# Mutating a minibinder against an archaeal SprT-like protein

The target, a SprT-like domain-containing protein from an Altiarchaeales archaeon: MIGKNEEIINLTEKLKKEYRRLNDERFDGLLPDYEVRFSMKAYRTHGSINFQRKRINISLPLLKQYGWESVNQTLLHEMTHLYIHLKGGRASHSKRFWREFQKRGGRRDKIKVDPVDCYVYACPTCGMEIKRLKKIKQPWRHSCLKCDRSYNPRHRIYLKRDKGQRGLN

The starting binder, 73 residues long: DDDDYLEALEDLYDELADAESREEALRLAREFLRKYGAQSPYGESNFSEEELQEYAREIVDYYEEKQGINIPP

Predicted complex (target, then binder):
Amino acid sequence: MIGKNEEIINLTEKLKKEYRRLNDERFDGLLPDYEVRFSMKAYRTHGSINFQRKRINISLPLLKQYGWESVNQTLLHEMTHLYIHLKGGRASHSKRFWREFQKRGGRRDKIKVDPVDCYVYACPTCGMEIKRLKKIKQPWRHSCLKCDRSYNPRHRIYLKRDKGQRGLN
Amino acid sequence: DDDDYLEALEDLYDELADAESREEALRLAREFLRKYGAQSPYGESNFSEEELQEYAREIVDYYEEKQGINIPP
């Protein structure tokens, strides 16, 4: 088995190749050479761009759970922020951002990266689950967005499974 | 190994999950933008009050959509 350091190096080299390929194919090669790397811990944040450090981070848990198609979509997402930033725009998740992203083959996704050994919260109405590393102090103060786009106390989330109690036998 | 911005964003999401109201969530997002805005996709930290309010709403709305939950009003 390849050691963890060797695996991360190989995965990072592939990530750099994918950045270059996407730059050439989707941005006419116009984006500057940013550092790309994996974040070992980020799970809710699939990727991030840091303009001061000229760095893109991609969630390694995202790669592990969803593969390179999802990583490349996240790269494209961050590279679209970079594209808008270079044009003098402020890179929020604006209508302009989504248009530029989709124009270049981007797809909005609703995938969730699950942390290892987590608290599981659920909606009692539809069964939708939320998995987190940190406990929510008062989970009943939140409601399921899937059931109602506005806060609705009929769909208050609850703690379904405590950390470490998963799979008790 | 994560940079300060990425770690701060994950911390913000933890704090938003414990926010007692949307107003508190918006305040947390504004504080985040003041500290990390220049590193973020917004690209600057010296926002007008209108921009700060608008971008904080975007952060909180994006969090709610991504997590699948509504923060209490």

In the starting model, the binder's first helix lay along the target's Ala42 to Ser48 stretch and reached Arg132 and Lys137. Its third helix faced the target's loop from Arg90 to His93, and a short strand near its C-terminus paired with the target strand containing Ser143. The site was rich in arginine and lysine.

Every structure and every effect on binding described here was predicted by computation, not measured. Each round mutated the best design so far, called the parent, and compared the result with it.

## Round 1: G43R

Gly43, in a binder loop, only grazed the target's Phe51. With arginine there, computed binding stayed about level, and the parent was kept. The new side chain found no lasting partner, so its extra length probably went unused.

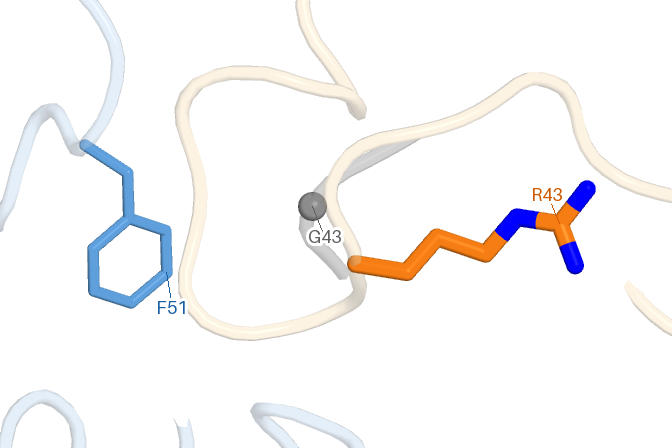
G43R beside target Phe51, with the old residue gray, the new one orange and the target blue, as in all the close-ups. In every panel, a dashed line is a polar contact in that particular model; a bond that most other predictions lack is treated as absent in the text.

## Round 2: L9T

Leu9, in the binder's first helix, rested against the target's Thr45. Threonine made little difference to computed binding and was not adopted. The shorter side chain hardly reached Thr45, suggesting that this contact contributed little.

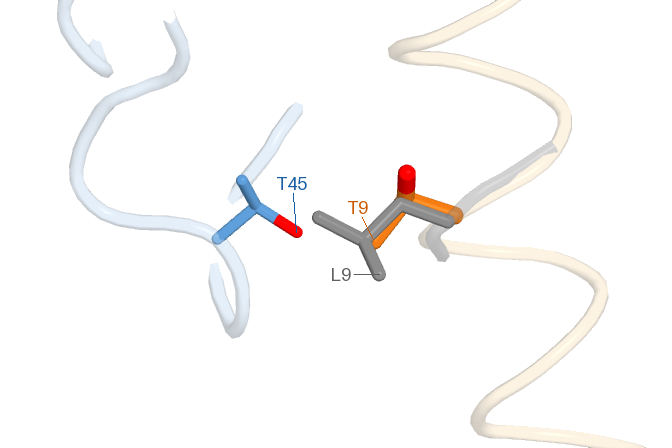
L9T and the target's Thr45.

## Round 3: L6M

Leu6, also in the first helix, packed against the target's Ala42, Thr45, Ser48 and Asn57. Computed binding went up with methionine, and this design became the parent. Met6 kept those partners and added Ser39, Gly47 and Ser59. Its longer, unbranched side chain probably fitted more closely among these small target residues.

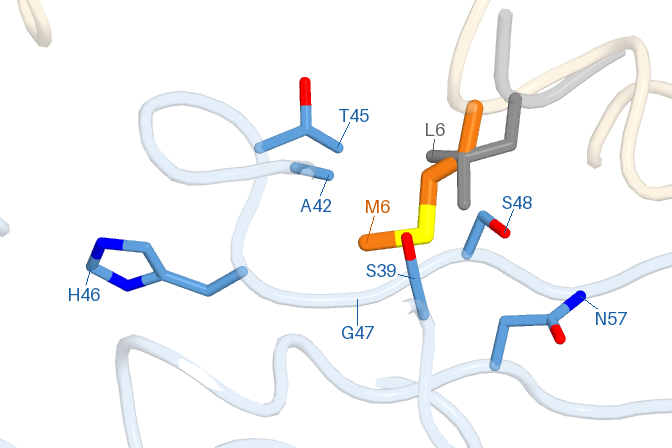
L6M among target Ser39, Ala42, Thr45, His46, Gly47, Ser48 and Asn57.

## Round 4: Y13Q + Y42D + Y62V

Three binder tyrosines were replaced together. Tyr13 in the first helix lay against the target's Arg44, Tyr42 in a loop brushed Ala91, and Tyr62 in the third helix leaned on His93. Computed binding went down, and the set was discarded.

Gln13 still touched Arg44, and Asp42 hydrogen-bonded to the backbone of Ser92, but Val62 had no steady partner. Losing aromatic surface may have loosened the fit, though no single mutation could be blamed.

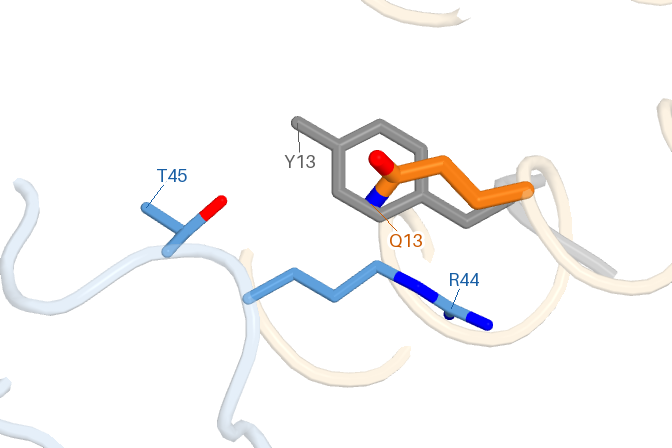
Y13Q with target Arg44 and Thr45.

## Round 5: Y63F

Tyr63, in the binder's third helix, had no stable contact with the target. Removing its hydroxyl sent computed binding down, so tyrosine stayed. Phe63 made no stable contact either, and the interface contacts did not explain the loss.

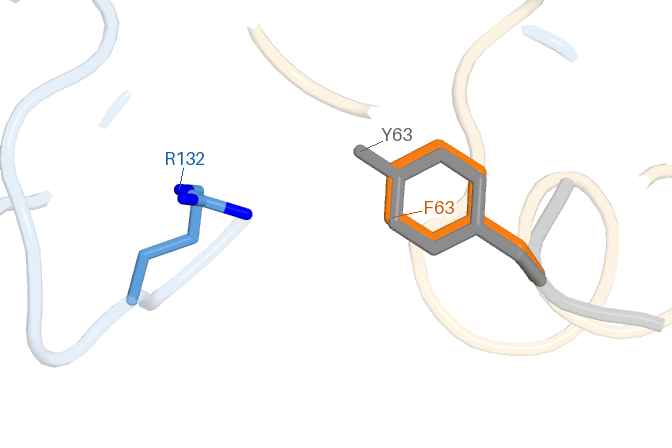
Y63F near the target's Arg132.

## Round 6: G68V

Gly68, just before the binder's strand, formed a backbone hydrogen bond with the target's Leu145. Valine brought computed binding down and was dropped. It only skimmed Met128, Ser143 and Leu145, and the backbone bond disappeared, as did a hydrogen bond from the binder's Asn70 to Ser143. A branched residue may have disturbed the chain's entry into the strand.

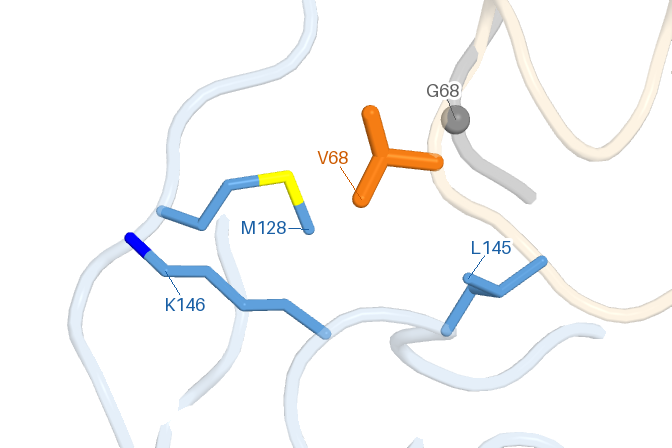
G68V with target Met128, Leu145 and Lys146.

## Round 7: P73G

The binder's last residue, Pro73, sat against the target's Tyr151. Computed binding went down with glycine, leaving the parent in place. Gly73 had no lasting contact. Proline rings stack well on aromatic rings, and the tail probably lost both that packing and some rigidity.

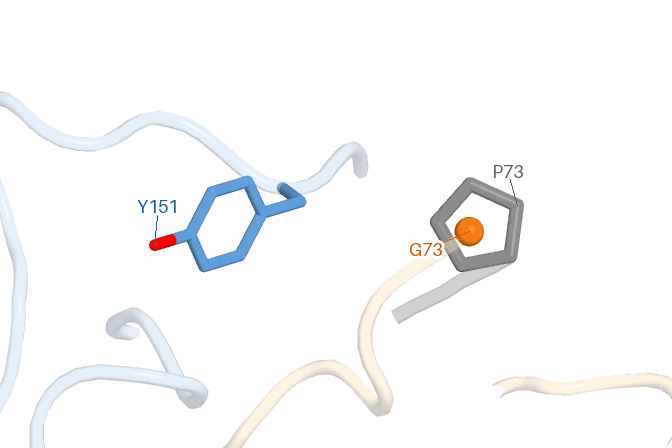
P73G and the target's Tyr151.

## Round 8: N70T

Asn70, in the binder's strand, hydrogen-bonded to the target's Ser143 and the backbones of Asp148 and Ser150, while touching Leu145 and Tyr151. With threonine, computed binding was essentially unchanged, and Asn70 was retained.

Thr70 preserved the strand pairing and gave up the bonds to Asp148 and Ser150, but added bonds to His142 and the Ser143 backbone. The two small polar residues seemed to offer comparable arrangements.

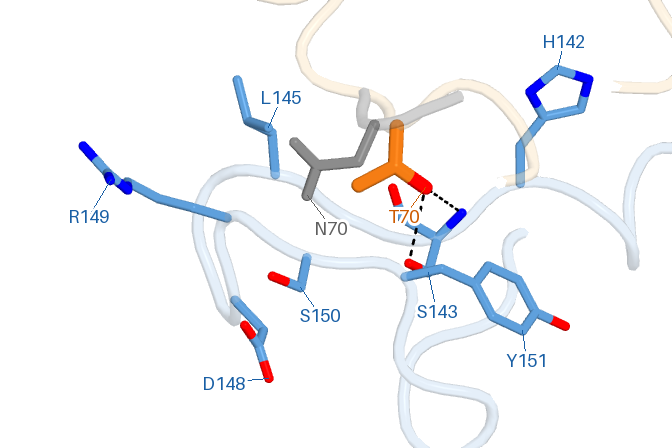
N70T with target His142, Ser143, Leu145 and Asp148 to Tyr151.

## Round 9: K66R

Lys66, late in the binder's third helix, made glancing contact with the target's Arg44, His46, Ile111 and Lys112. Arginine left computed binding about where it was and was not carried forward. It hydrogen-bonded to His46 and the backbone of Ile111, but these bonds may only have repaid the cost of confining a charged side chain among basic neighbors.

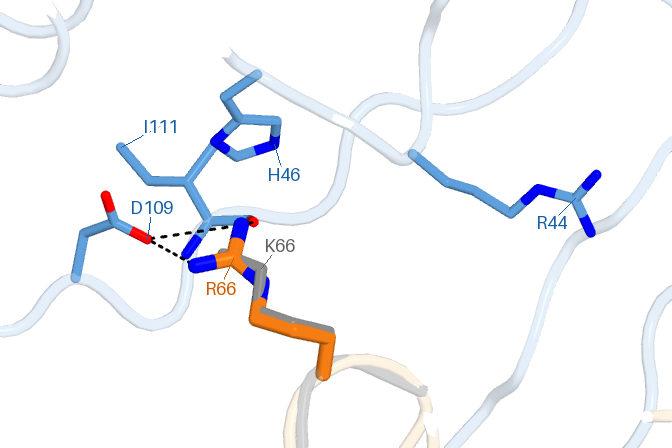
K66R with target Arg44, His46, Asp109 and Ile111.

## Round 10: E10N + E51R + E54R

The binder's Glu10, in the first helix, formed a salt bridge with the target's Arg44 and hydrogen bonds to the backbone from Tyr43 to Thr45. In the third helix, Glu51 grazed the target's Arg90 and Glu54 formed a salt bridge with it. Computed binding went down steeply, and the variant was rejected.

The complex could not be modelled reliably. Removing three negative charges and adding two positive ones probably suited this basic surface poorly, but the individual effects were not separated.

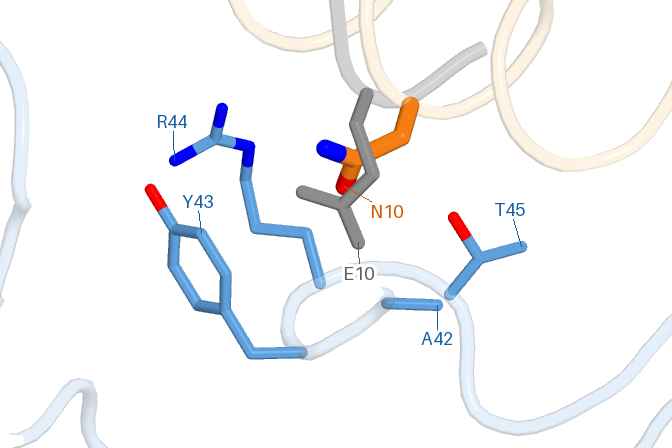
E10N with target Ala42, Tyr43, Arg44 and Thr45.

## Round 11: I69Q

Ile69, in the binder's strand, nestled against the target's Ile130, His142 and Ile157. Glutamine drove computed binding far down, so the parent stood. Gln69 still touched both isoleucines and hydrogen-bonded to His142, while the binder's Asn70 lost a bond to Ser143. The new hydrogen bond probably could not compensate for placing a polar amide in a largely hydrophobic pocket.

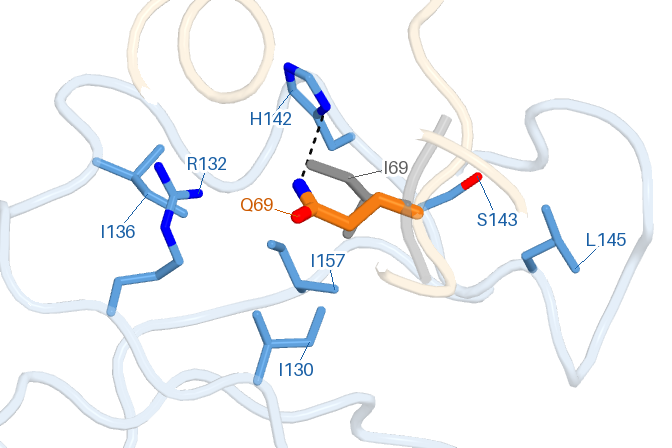
I69Q among target Ile130, Arg132, Ile136, His142, Ser143, Leu145 and Ile157.

## Round 12: D18F

Asp18, near the end of the binder's first helix, touched the target's Lys137 and hydrogen-bonded to its backbone. Computed binding went down sharply with phenylalanine, which was discarded. No trustworthy binding position emerged. A bulky, nonpolar ring presumably could replace neither the hydrogen bond nor the negative charge beside a lysine-rich loop.

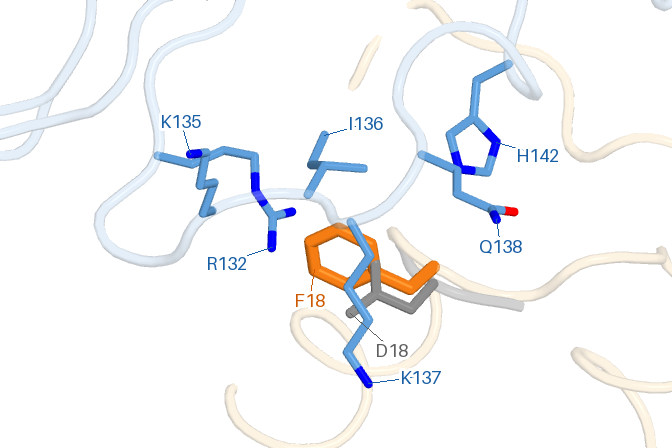
D18F laid onto the parent's pose, with target Arg132, Lys135 to Gln138 and His142.

## Round 13: P72A

Pro72, in the binder's tail, packed against the target's Arg141 and Tyr151. Alanine sent computed binding up, and the new parent carried L6M + P72A.

Ala72 kept both contacts and gained a backbone hydrogen bond with Arg141. Proline lacks a backbone NH, so restoring one probably let the strand pairing run further. The binder's Glu20 also gained a salt bridge with Arg141.

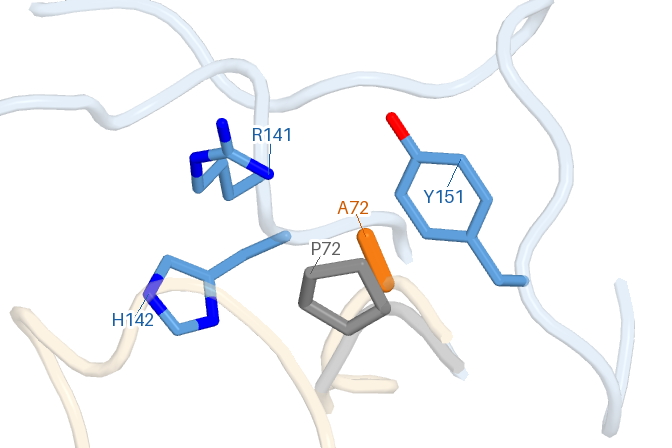
P72A with target Arg141, His142 and Tyr151.

## Round 14: Q39S

The binder's Gln39, in the second helix, by now only brushed the target's Ile49 and Asn50. Computed binding held roughly steady with serine, and the parent was unchanged. Ser39 touched the same residues just as lightly, suggesting that little depended on this side chain.

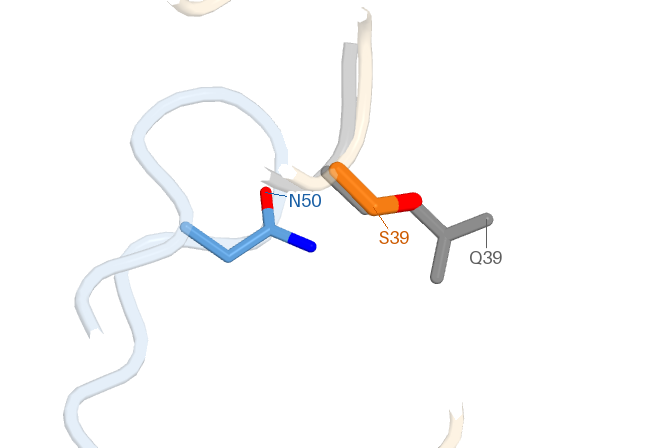
Q39S beside the target's Asn50.

## Round 15: G68V

This mutation was repeated on the parent carrying Ala72, where the binder's Gly68 still shared a backbone hydrogen bond with the target's Leu145. Computed binding went down, this time by a wide margin, and glycine stayed.

Val68 kept the backbone bond and packed against the target's Met128 and Lys146, so losing that bond could not explain both results. In both rounds, however, the binder's Asn70 lost a hydrogen bond to Ser143, consistent with valine straining the adjoining strand.

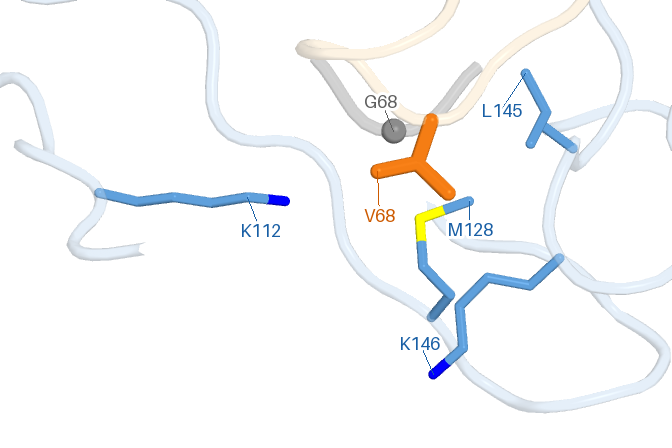
G68V with target Lys112, Met128, Leu145 and Lys146.

## Round 16: A38K + Q39S + Q67E

In the binder's second helix, Ala38 lightly touched the target's Asn50 and Gln52, and Gln39 grazed Ile49 and Asn50. Gln67, in the third helix, lay against Arg44. Together the mutations barely moved computed binding and were not kept.

Lys38 packed on Gln52, Ser39 remained marginal, and Glu67 formed salt bridges with Arg44 and Arg132. Those bridges may have been offset by another change, or by the cost of stripping water from charged groups.

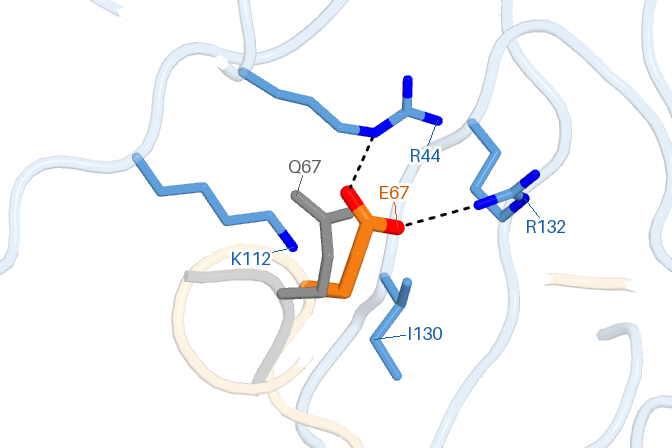
Q67E with target Arg44, Lys112, Ile130 and Arg132.

## Round 17: Q39S + R57E + K66I

The binder's Gln39 skimmed the target's Ile49 and Asn50. In the third helix, Arg57 had no steady target partner, and Lys66 in this parent formed a salt bridge with the target's Asp109. Computed binding went up, and all three mutations were kept.

Ser39 still made only light contact and Glu57 nothing lasting, while Ile66 packed against the target's Arg44 and Lys112. The binder's Tyr62 and Gln67 gained hydrogen bonds to the Arg44 backbone and Arg132, respectively. Nonpolar packing and a more negative binder may both have helped. Q39S alone had been neutral, but the other two mutations were never tested singly.

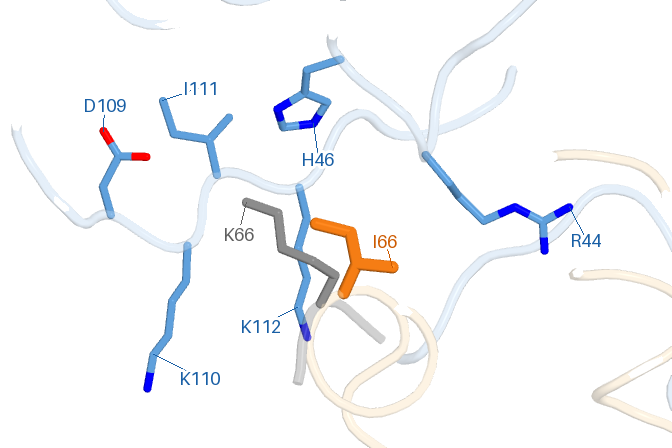
K66I with target Arg44, His46 and Asp109 to Lys112.

## The final design

The best design carried L6M + Q39S + R57E + K66I + P72A: DDDDYMEALEDLYDELADAESREEALRLAREFLRKYGASSPYGESNFSEEELQEYAEEIVDYYEEIQGINIAP

Its computed binding was far above that of the starting binder, and its interface was predicted with confidence.

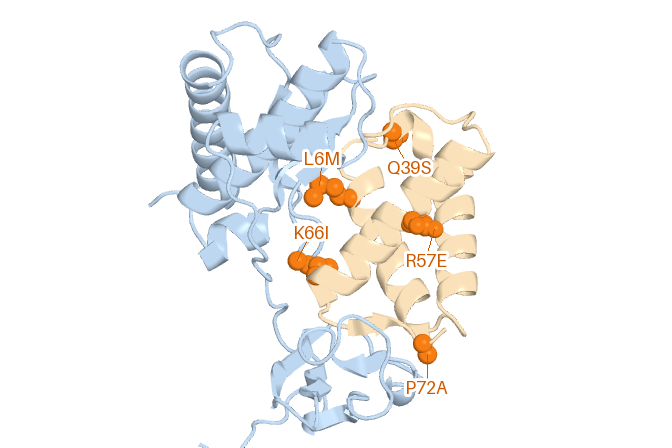
The final complex, with the target pale blue, the binder pale orange and the side chains that differ from the start as orange spheres.

## What this target wants from a binder

The predictions favored an acidic first helix with a flexible hydrophobic anchor. In the final model, the binder's Met6 packed among the target's small residues around Thr45 and Ser48, Glu10 and Asp14 paired with Arg44, and Asp18 bonded to the Lys137 backbone. In the third helix, Glu54 paired with the target's Arg90. Glutamate at binder position 57 and isoleucine at 66 were favored as part of a combination.

At the binder's C-terminus, the models preferred glycine at 68, a hydrophobic side chain at 69, a small polar one at 70, a free backbone NH at 72 and proline at 73. Binder positions 9, 39 and 43 tolerated the substitutions tried.

The predictions argued against valine at 68, a polar amide at 69, an aromatic ring at 18 and removal of the Tyr63 hydroxyl. They also disfavored replacing Tyr13, Tyr42 and Tyr62 together, or exchanging several interface glutamates for neutral and positive residues against this basic surface.